# Antibody Fv design against a bacterial GIY-YIG domain-containing protein

Target, a GIY-YIG domain-containing protein: MDAKRSVYVLQSAVDATRYYTGLTSNVAARRAAHNAGQCTHTASGRPWKVIVILKFLDEDRALRFERYLKSGSGCAFAKRHFR

Starting Fv, numbered sequentially along each chain: VH: EVQLVESGGGLVQPGGSLRLSCAASGFTDDINIVHWVRQSPGKGLEWVARIIIESNSIRYADSVKGRFTISADTSKNTAYLQMNSLRAEDTAIYYCSRPSPRYRTLLAYWGQGTLVTVSS VL: DIQMTQSPILLSASVGDRVTITCRASQDISQWLAWYQQRTNGSPRLLIYSASSLQSGVPSRFSGSRSGTDFTLTISSLQPEDEADYYCQQDDELPFTFGAGTKVEIK

Structure prediction before any mutation:
């Protein structure tokens, strides 16, 4: 039930050019953790807002899409379509 | 810094059992994934199993399904491969591998391997 | 399962030569191909991921490319320390599958 199945994208409220891509079973809780400073990679860009949530029924598909968004071609896709 | 050390290999008779260990530097990411991959002269490199620890999401190669069990103990920073009903074709060097911090599907880090020999 | 056909099986070359190893996937795997180096008595070492991205710490003489389902690893100027076995691996879907390997020898 709590498998990590959502790929989400955050945008920094203090630096609108900063984005973070992650995977979780609970986006609201994960955003709160980022904004509480519990994640080293996102601490300096707080606060963060969610700009995209993609829920996957298949965890392996979610893993593949997260890796795609972190790749060069995925970044280009995200720049065009999410940002 | 990811460090992986496999242990538990050895010589075992067909039909026997063996448990391999993969000692890791830690399971500190929000998602922790461990793979087992084996290498033999006959079949080369062959993926064996994967666990996503937090969701207990497990996959096996068809060649080992029903005989091998992957597991993890986060209190010991260790993943395991329990191998039962061993066959000669299971003879291989067994590696554990983990993804890089950025790319969760990638076999970025590998241990030194542990040799399993299944022979009469 | 996705079959990875790797060629050549054996490649003998001189220091300074440009070396090319190829790998073909049995179906579309997008860019999800990795290349590994394995020296004698060593573990696999990641060189290239996502078809063409260079892993941190890997010399820039290594590069990867993709054309459809055909993938290429290139060593632009072979060095003595590059004597090793090389493997391609698709990471598009489980089970992950590997090419049979290419042994690169210095002559």
């Amino acid at each position: 039930m709590d498998a990590k199945r959502s790929v989400y994208v955050l945008q920094s409220a203090v630096d609108a050019t900063r984005y973070y891509t992650g995977l979780t079973s609970n986006v609201a809780a994960r955003r709160a953790a980022h904004n509480a400073g519990q994640c080293t990679h996102t601490a300096s860009g707080r606060p963060w807002k969610v700009i995209v949530i993609l829920k996957f029924l298949d965890e392996d598909r979610a893993l593949r899409f997260e890796r795609y968004l972190k790749s060069g071609s995925g970044c280009a896709f995200a720049k065009r379509h999410f940002r | 810094e990811v460090q992986l050390v496999e242990s538990g290999g050895g010589l075992v008779q067909p039909g026997g059992s063996l448990r391999l260990s993969c000692a890791a530097s830690g399971f500190t990411d929000d998602i922790n994934i461990v793979h087992w991959v084996r290498q033999s002269p006959g079949k080369g490199l062959e993926w064996v199993a994967r666990i996503i620890i937090e969701s207990n999401s497990i996959r096996y190669a068809d060649s080992v399904k029903g005989r091998f069990t992957i597991s993890a103990d986060t209190s010991k920073n260790t993943a395991y491969l329990q191998m039962n009903s061993l066959r000669a074709e299971d003879t291989a060097i067994y590696y554990c591998s983990r993804p890089s911090p950025r790319y969760r599907t990638l076999l970025a880090y590998w241990g030194q391997g542990t040799l399993v020999t299944v022979s009469s | 399962d996705i079959q990875m056909t790797q060629s050549p099986i054996l490649l003998s070359a001189s220091v300074g030569d440009r070396v090319t190893i190829t790998c073909r996937a049995s179906q579309d795997i997008s860019q999800w191909l990795a290349w590994y180096q394995q020296r004698t008595n060593g573990s696999p070492r990641l060189l290239i991921y996502s078809a063409s991205s260079l892993q941190s710490g890997v010399p820039s003489r290594f590069s990867g490319s993709r054309s459809g389902t055909d993938f290429t690893l290139t060593i632009s100027s072979l060095q003595p320390e590059d004597e090793a076995d090389y493997y391609c691996q698709q990471d598009d879907e489980l089970p992950f599958t590997f090419g049979a390997g290419t042994k690169v020898e210095i002559k």

All structures and changes in binding described here are computed, not measured.

## The heavy CDR2 and both CDR3 loops

The first candidate mutates heavy serine 55 to glutamate and heavy arginine 59 to leucine, and is predicted to bind much more weakly. In the parent sequence, heavy Ser55 hydrogen-bonds to target Glu59 and heavy Arg59 forms a salt bridge with target Asp60. No reliable pose emerges, but extra negative charge probably suits this acidic patch poorly.

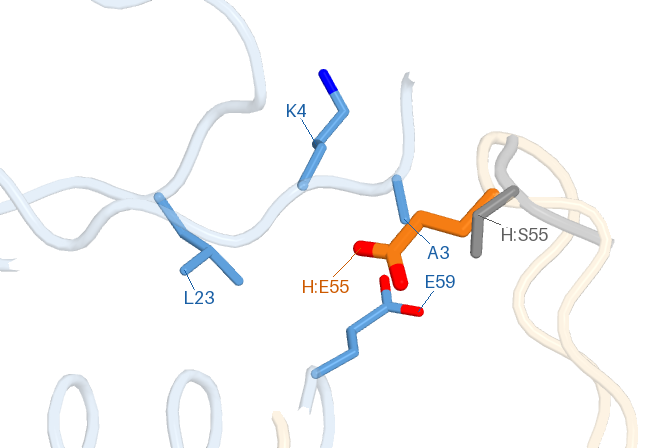
Heavy serine 55 to glutamate, overlaid on the parent pose near target Ala3 and Glu59, with the old side chain gray, the new orange and target residues blue. Each close-up shows one of several predicted models, with close polar atoms joined by dashes; some don't hold up in repeat predictions, and the text doesn't count them.

Changing heavy arginine 104 to tyrosine and light aspartate 91 to glycine is expected to hurt greatly. The original residues form salt bridges with target Glu66 and Arg67, respectively. The candidate's placement is uncertain, although neither replacement has the charge to keep those pairings.

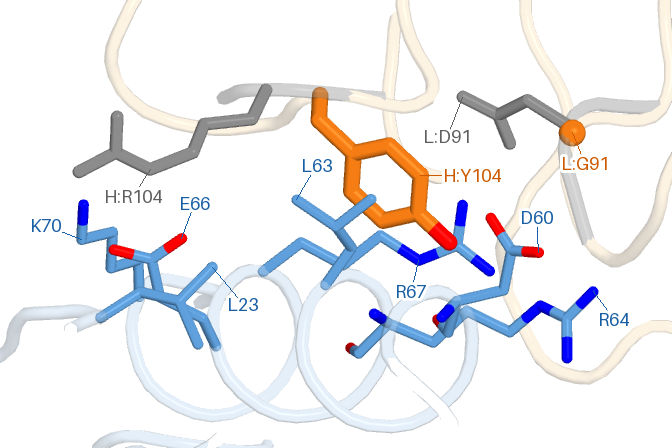
Heavy arginine 104 to tyrosine and light aspartate 91 to glycine, overlaid on the parent pose near target Glu66 and Arg67.

With heavy arginine 59 to lysine and heavy proline 101 to glutamine, predicted affinity increases. Heavy Lys59 keeps the salt bridge to target Asp60, heavy Gln101 only grazes target Tyr20 and Lys70, and light Gln31 loses a hydrogen bond to target Ser71. These contacts do not explain the gain. Both mutations enter the parent sequence.

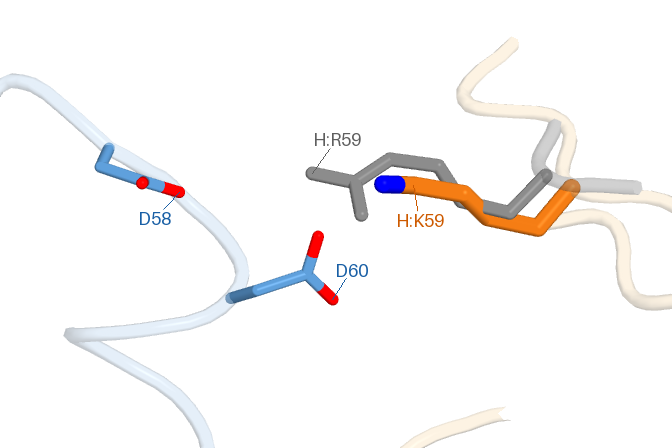
Heavy arginine 59 to lysine, beside target Asp58 and Asp60.

## The heavy CDR1 and the loops facing target residues 59–70

A candidate combining heavy aspartate 30 to serine, heavy threonine 105 to serine and light aspartate 92 to glutamate is predicted to bind far more weakly. Heavy Asp30 had paired with target Arg30, while the other two residues engaged target Arg67. Without a dependable pose, loss of the Arg30 salt bridge is only one possible cause.

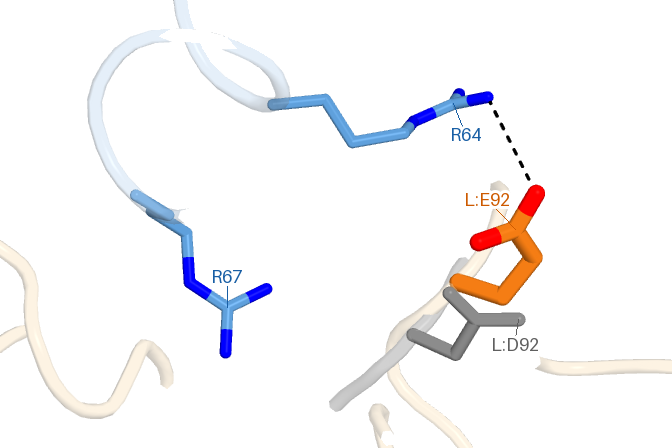
Light aspartate 92 to glutamate, beside target Arg64 and Arg67.

When the heavy chain takes aspartate 30 to asparagine, glutamate 54 to tyrosine and threonine 105 to lysine, predicted affinity decreases sharply. The complex cannot be modelled with confidence. Asparagine removes the charge facing target Arg30, and lysine may repel target Arg67, to which the threonine hydrogen-bonds.

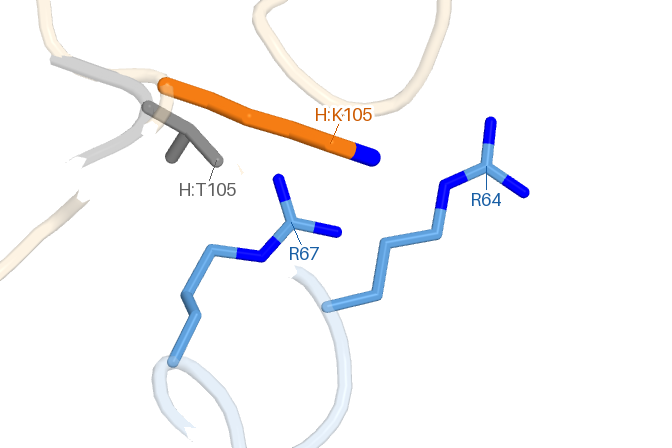
Heavy threonine 105 to lysine, overlaid on the parent pose near target Arg64 and Arg67.

The heavy mutations aspartate 30 to glycine, arginine 50 to serine and serine 57 to threonine are together expected to hurt severely. The first two remove the side chains that form salt bridges with target Arg30 and Asp60. That loss is a plausible cause, though the new contacts are unresolved.

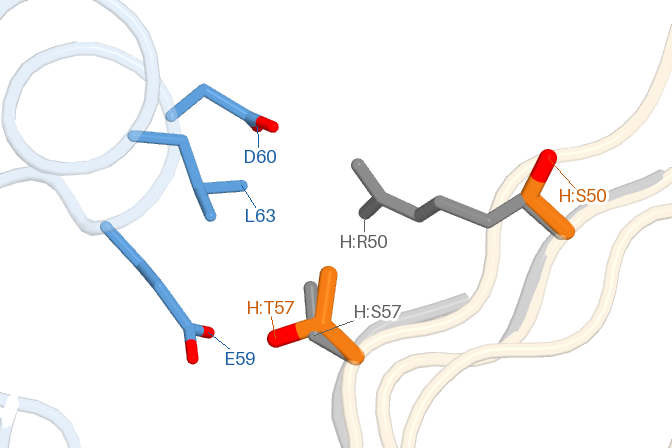
Heavy serine 57 to threonine and arginine 50 to serine, overlaid on the parent pose near target Glu59 and Asp60.

A candidate combining heavy aspartate 30 to glutamate, heavy arginine 102 to glutamate and light aspartate 91 to tyrosine is predicted to bind more tightly. The longer heavy Glu30 retains the salt bridge to target Arg30 and adds packing and a hydrogen bond with target Thr24. Heavy Glu102 keeps a backbone hydrogen bond to target Lys70 while removing a positive charge near it. Light Tyr91 keeps its backbone bond to target Arg67 and now rests against that residue. Any of these may contribute, and all three are carried forward.

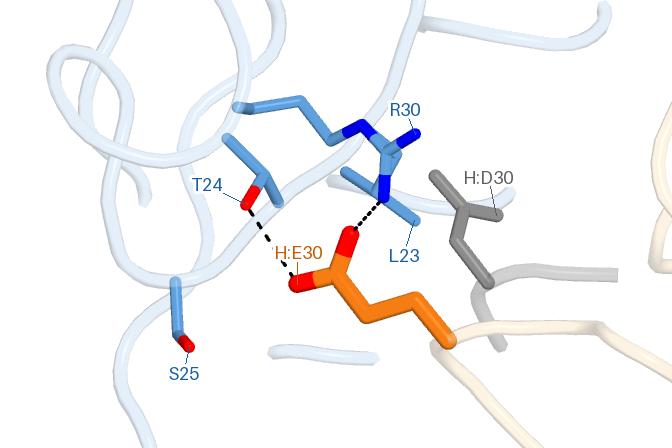
Heavy aspartate 30 to glutamate, beside target Thr24 and Arg30.

## Around target Leu23, Leu63 and Arg67

With the heavy mutations serine 55 to alanine, serine 57 to glycine and threonine 105 to glutamate, predicted affinity decreases steeply. Heavy Glu105 gains a salt bridge to target Arg67, but heavy Ala55 cannot hydrogen-bond to target Glu59, and light Trp32 loses contact with target Tyr68. The new charge pairing apparently fails to offset the other changes.

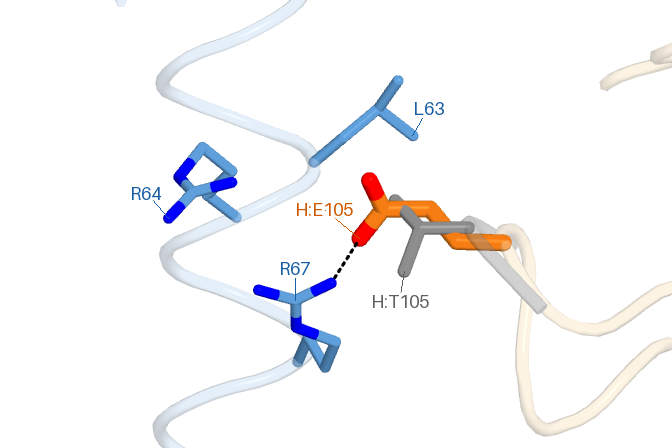
Heavy threonine 105 to glutamate, beside target Leu63 and Arg67.

Three heavy mutations, glutamate 30 to histidine, arginine 50 to lysine and arginine 104 to methionine, are expected to hurt greatly. The parent residues form salt bridges with target Arg30, Asp60 and Glu66, respectively. Only lysine preserves the corresponding charge, which may explain why no convincing pose is found.

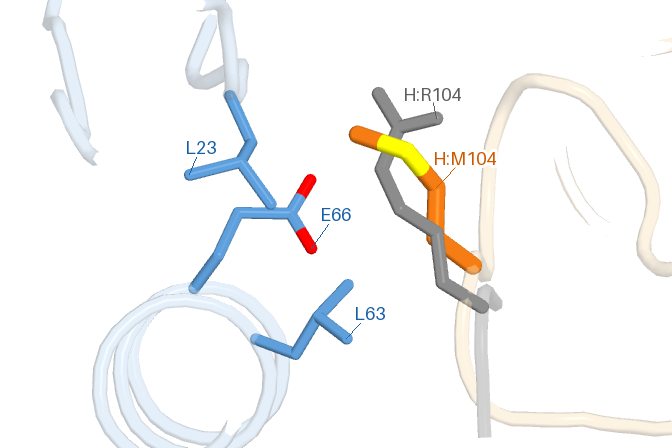
Heavy arginine 104 to methionine, beside target Leu23, Leu63 and Glu66.

The candidate with heavy isoleucine 31 to valine, heavy arginine 104 to tyrosine and light glutamate 93 to phenylalanine is predicted to bind more weakly. Heavy Tyr104 still lies against target Leu23, Leu63 and Glu66 but loses the salt bridge, and the smaller heavy Val31 no longer reaches target Arg5. New packing between light Phe93 and target Arg64 seems insufficient to compensate.

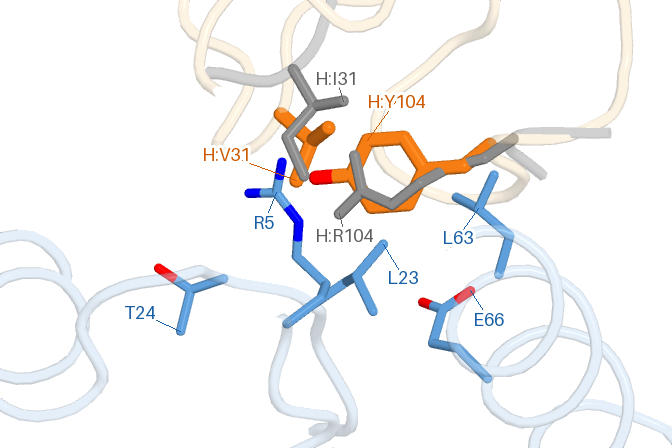
Heavy arginine 104 to tyrosine and isoleucine 31 to valine, beside target Arg5, Leu23 and Glu66.

## The CDR1 loops and the heavy CDR2

On mutating heavy glutamate 30 to histidine, heavy isoleucine 31 to tryptophan and heavy glutamate 102 to lysine, predicted affinity decreases. Heavy Trp31 spreads over target Lys4, Leu23 and Leu63, and heavy Lys102 keeps the backbone bond to target Lys70. Heavy His30, however, releases target Thr24 and Arg30, a loss that may outweigh the added packing.

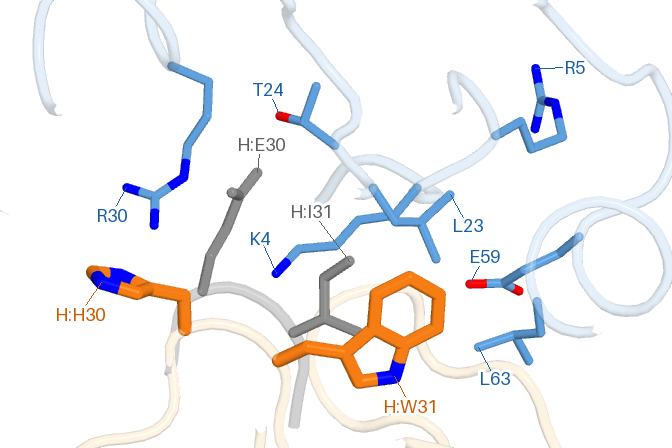
Heavy isoleucine 31 to tryptophan and glutamate 30 to histidine, beside target Leu23, Thr24 and Arg30.

Combining heavy glutamate 30 to lysine, heavy lysine 59 to serine and light tryptophan 32 to leucine is expected to hurt badly. The resulting geometry is uncertain. Likely liabilities are a positive charge facing target Arg30 and removal of the broad ring that covers target Arg67, Tyr68 and Ser71.

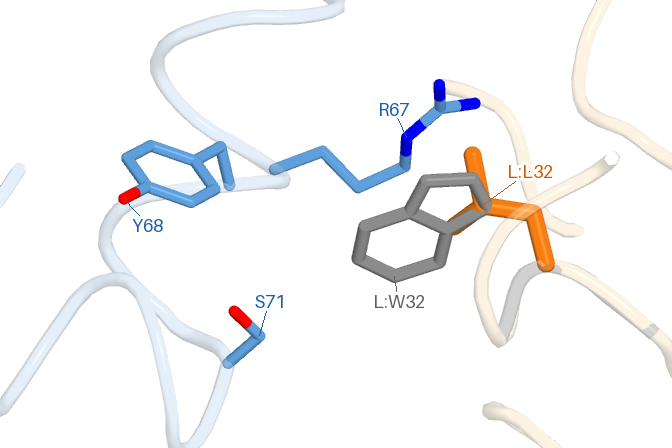
Light tryptophan 32 to leucine, overlaid on the parent pose near target Arg67, Tyr68 and Ser71.

With heavy serine 55 to tyrosine and heavy arginine 104 to asparagine, the Fv is predicted to bind much more weakly. The pose shifts: heavy Tyr55 meets target Arg5, Thr24 and Ser25 in place of Glu59, and heavy Glu30 loses target Thr24 and Arg30. Heavy Asn104 reduces the salt bridge with target Glu66 to a hydrogen bond. The bulky tyrosine may not fit the parent arrangement.

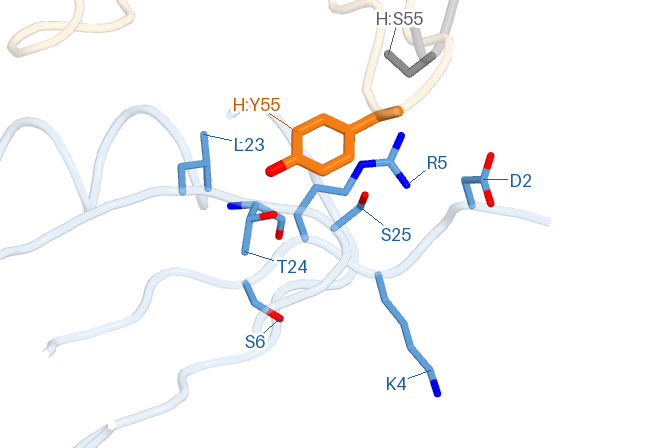
Heavy serine 55 to tyrosine, beside target Arg5, Thr24 and Ser25.

## The heavy CDR3 and surrounding loops

For heavy serine 57 to asparagine, heavy arginine 104 to lysine and light glutamate 93 to proline, predicted affinity increases. Heavy Asn57 hydrogen-bonds to target Glu59 and Asp60, where serine only brushed Glu59. Heavy Lys104 preserves the packing and the salt bridge to target Glu66, despite lying near the like-charged target Lys70. Light Pro93 makes no stable contact, while heavy Glu102 gains packing and a hydrogen bond with target Tyr20. The richer polar network may explain the gain, and all three mutations join the parent sequence.

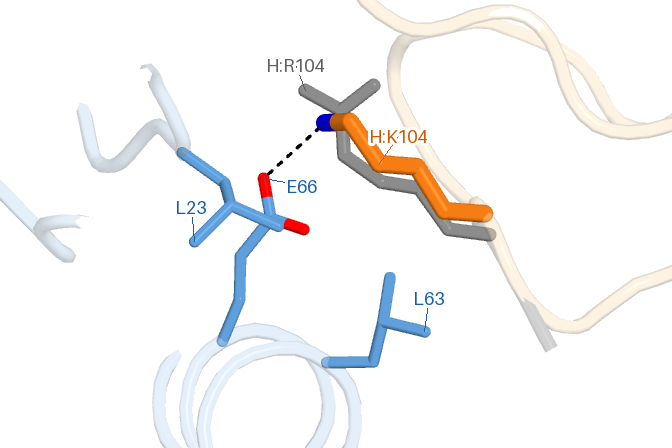
Heavy arginine 104 to lysine, beside target Leu23, Leu63 and Glu66.

Mutating heavy glutamate 30 to asparagine, heavy glutamate 102 to leucine and light aspartate 92 to tyrosine is expected to hurt greatly. In the parent sequence, these acids form salt bridges with target Arg30, Lys70 and Arg67, respectively. The candidate cannot be placed reliably, perhaps because all three charges are gone.

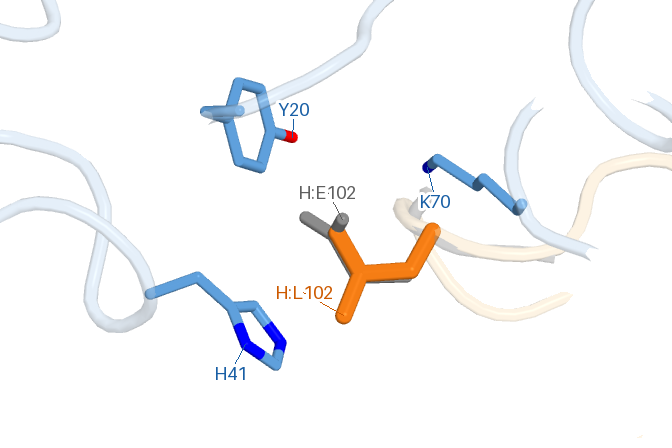
Heavy glutamate 102 to leucine, overlaid on the parent pose near target Tyr20, His41 and Lys70.

A candidate with the heavy mutations serine 55 to phenylalanine, glutamate 102 to serine and lysine 104 to asparagine is predicted to bind far more weakly. Its binding mode is unclear, but it lacks the hydroxyl that bonds to target Glu59 and the charges that complement target Lys70 and Glu66.

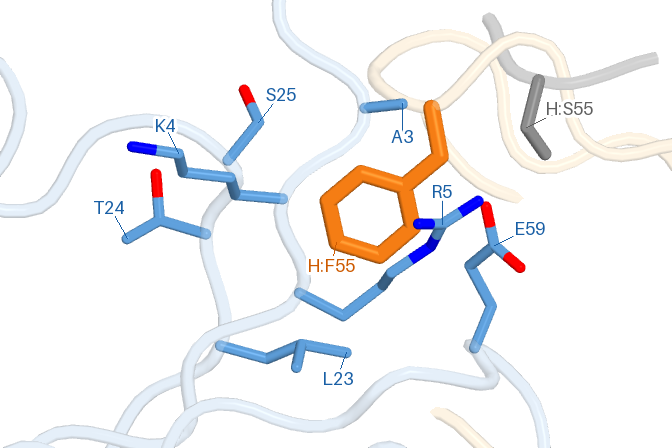
Heavy serine 55 to phenylalanine, overlaid on the parent pose near target Ala3 and Glu59.

With heavy glutamate 30 to tyrosine, heavy lysine 104 to tyrosine and light tryptophan 32 to tyrosine, predicted affinity decreases sharply. The heavy tyrosines touch target Arg30 and Glu66 without forming salt bridges, and light Tyr32 keeps target Arg67 but loses Ser71. Heavy Glu102 also loses target Tyr20 and its salt bridge to Lys70. Aromatic packing appears a poor substitute for charge pairing here.

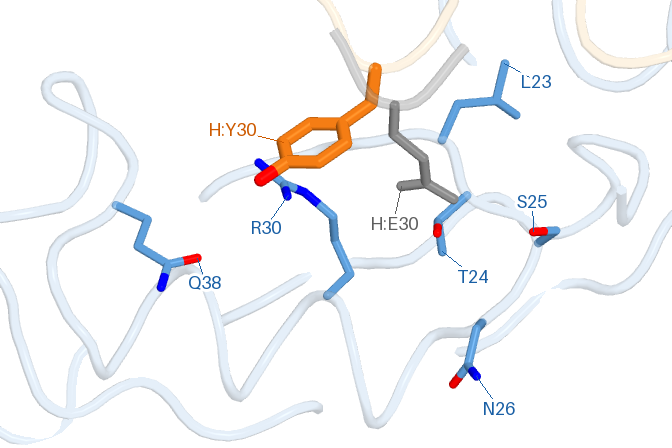
Heavy glutamate 30 to tyrosine, beside target Thr24, Ser25 and Arg30.

## The whole interface

The best design carries heavy Glu30, Asn57, Lys59, Gln101, Glu102 and Lys104, with light Tyr91 and Pro93. It is predicted to bind far more tightly than the starting Fv, and its interface is modelled with moderate confidence.

Its sequence: VH: EVQLVESGGGLVQPGGSLRLSCAASGFTDEINIVHWVRQSPGKGLEWVARIIIESNNIKYADSVKGRFTISADTSKNTAYLQMNSLRAEDTAIYYCSRPSQEYKTLLAYWGQGTLVTVSS VL: DIQMTQSPILLSASVGDRVTITCRASQDISQWLAWYQQRTNGSPRLLIYSASSLQSGVPSRFSGSRSGTDFTLTISSLQPEDEADYYCQQYDPLPFTFGAGTKVEIK

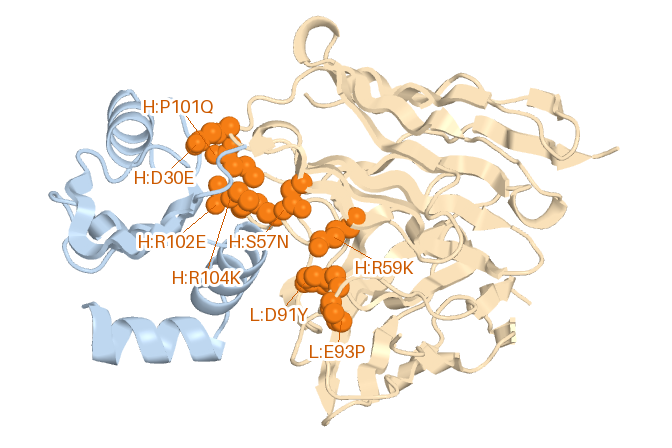
The final complex, with the target pale blue, the binder pale orange and side chains that differ from the start as orange spheres.

Because every candidate combines mutations, preferences at single positions are inferred. The predictions favor complementary charges: heavy Glu30 for target Arg30, heavy Arg50 for target Asp60, heavy Glu102 for target Lys70, and light Asp92 for target Arg67. At heavy 104 they favor lysine or arginine, whose long chains lie along target Leu23 and Leu63 and pair with Glu66.

Around these pairs, they favor small polar residues, heavy Ser55 and Asn57 at target Glu59 and heavy Thr105 at target Arg67. Packing comes from heavy Ile31 against target Leu23 and light Trp32 against target Arg67. They disfavor a neutral or positive residue at heavy 30, an uncharged one at heavy 104, an aromatic ring at heavy 55 and a smaller side chain at light 32.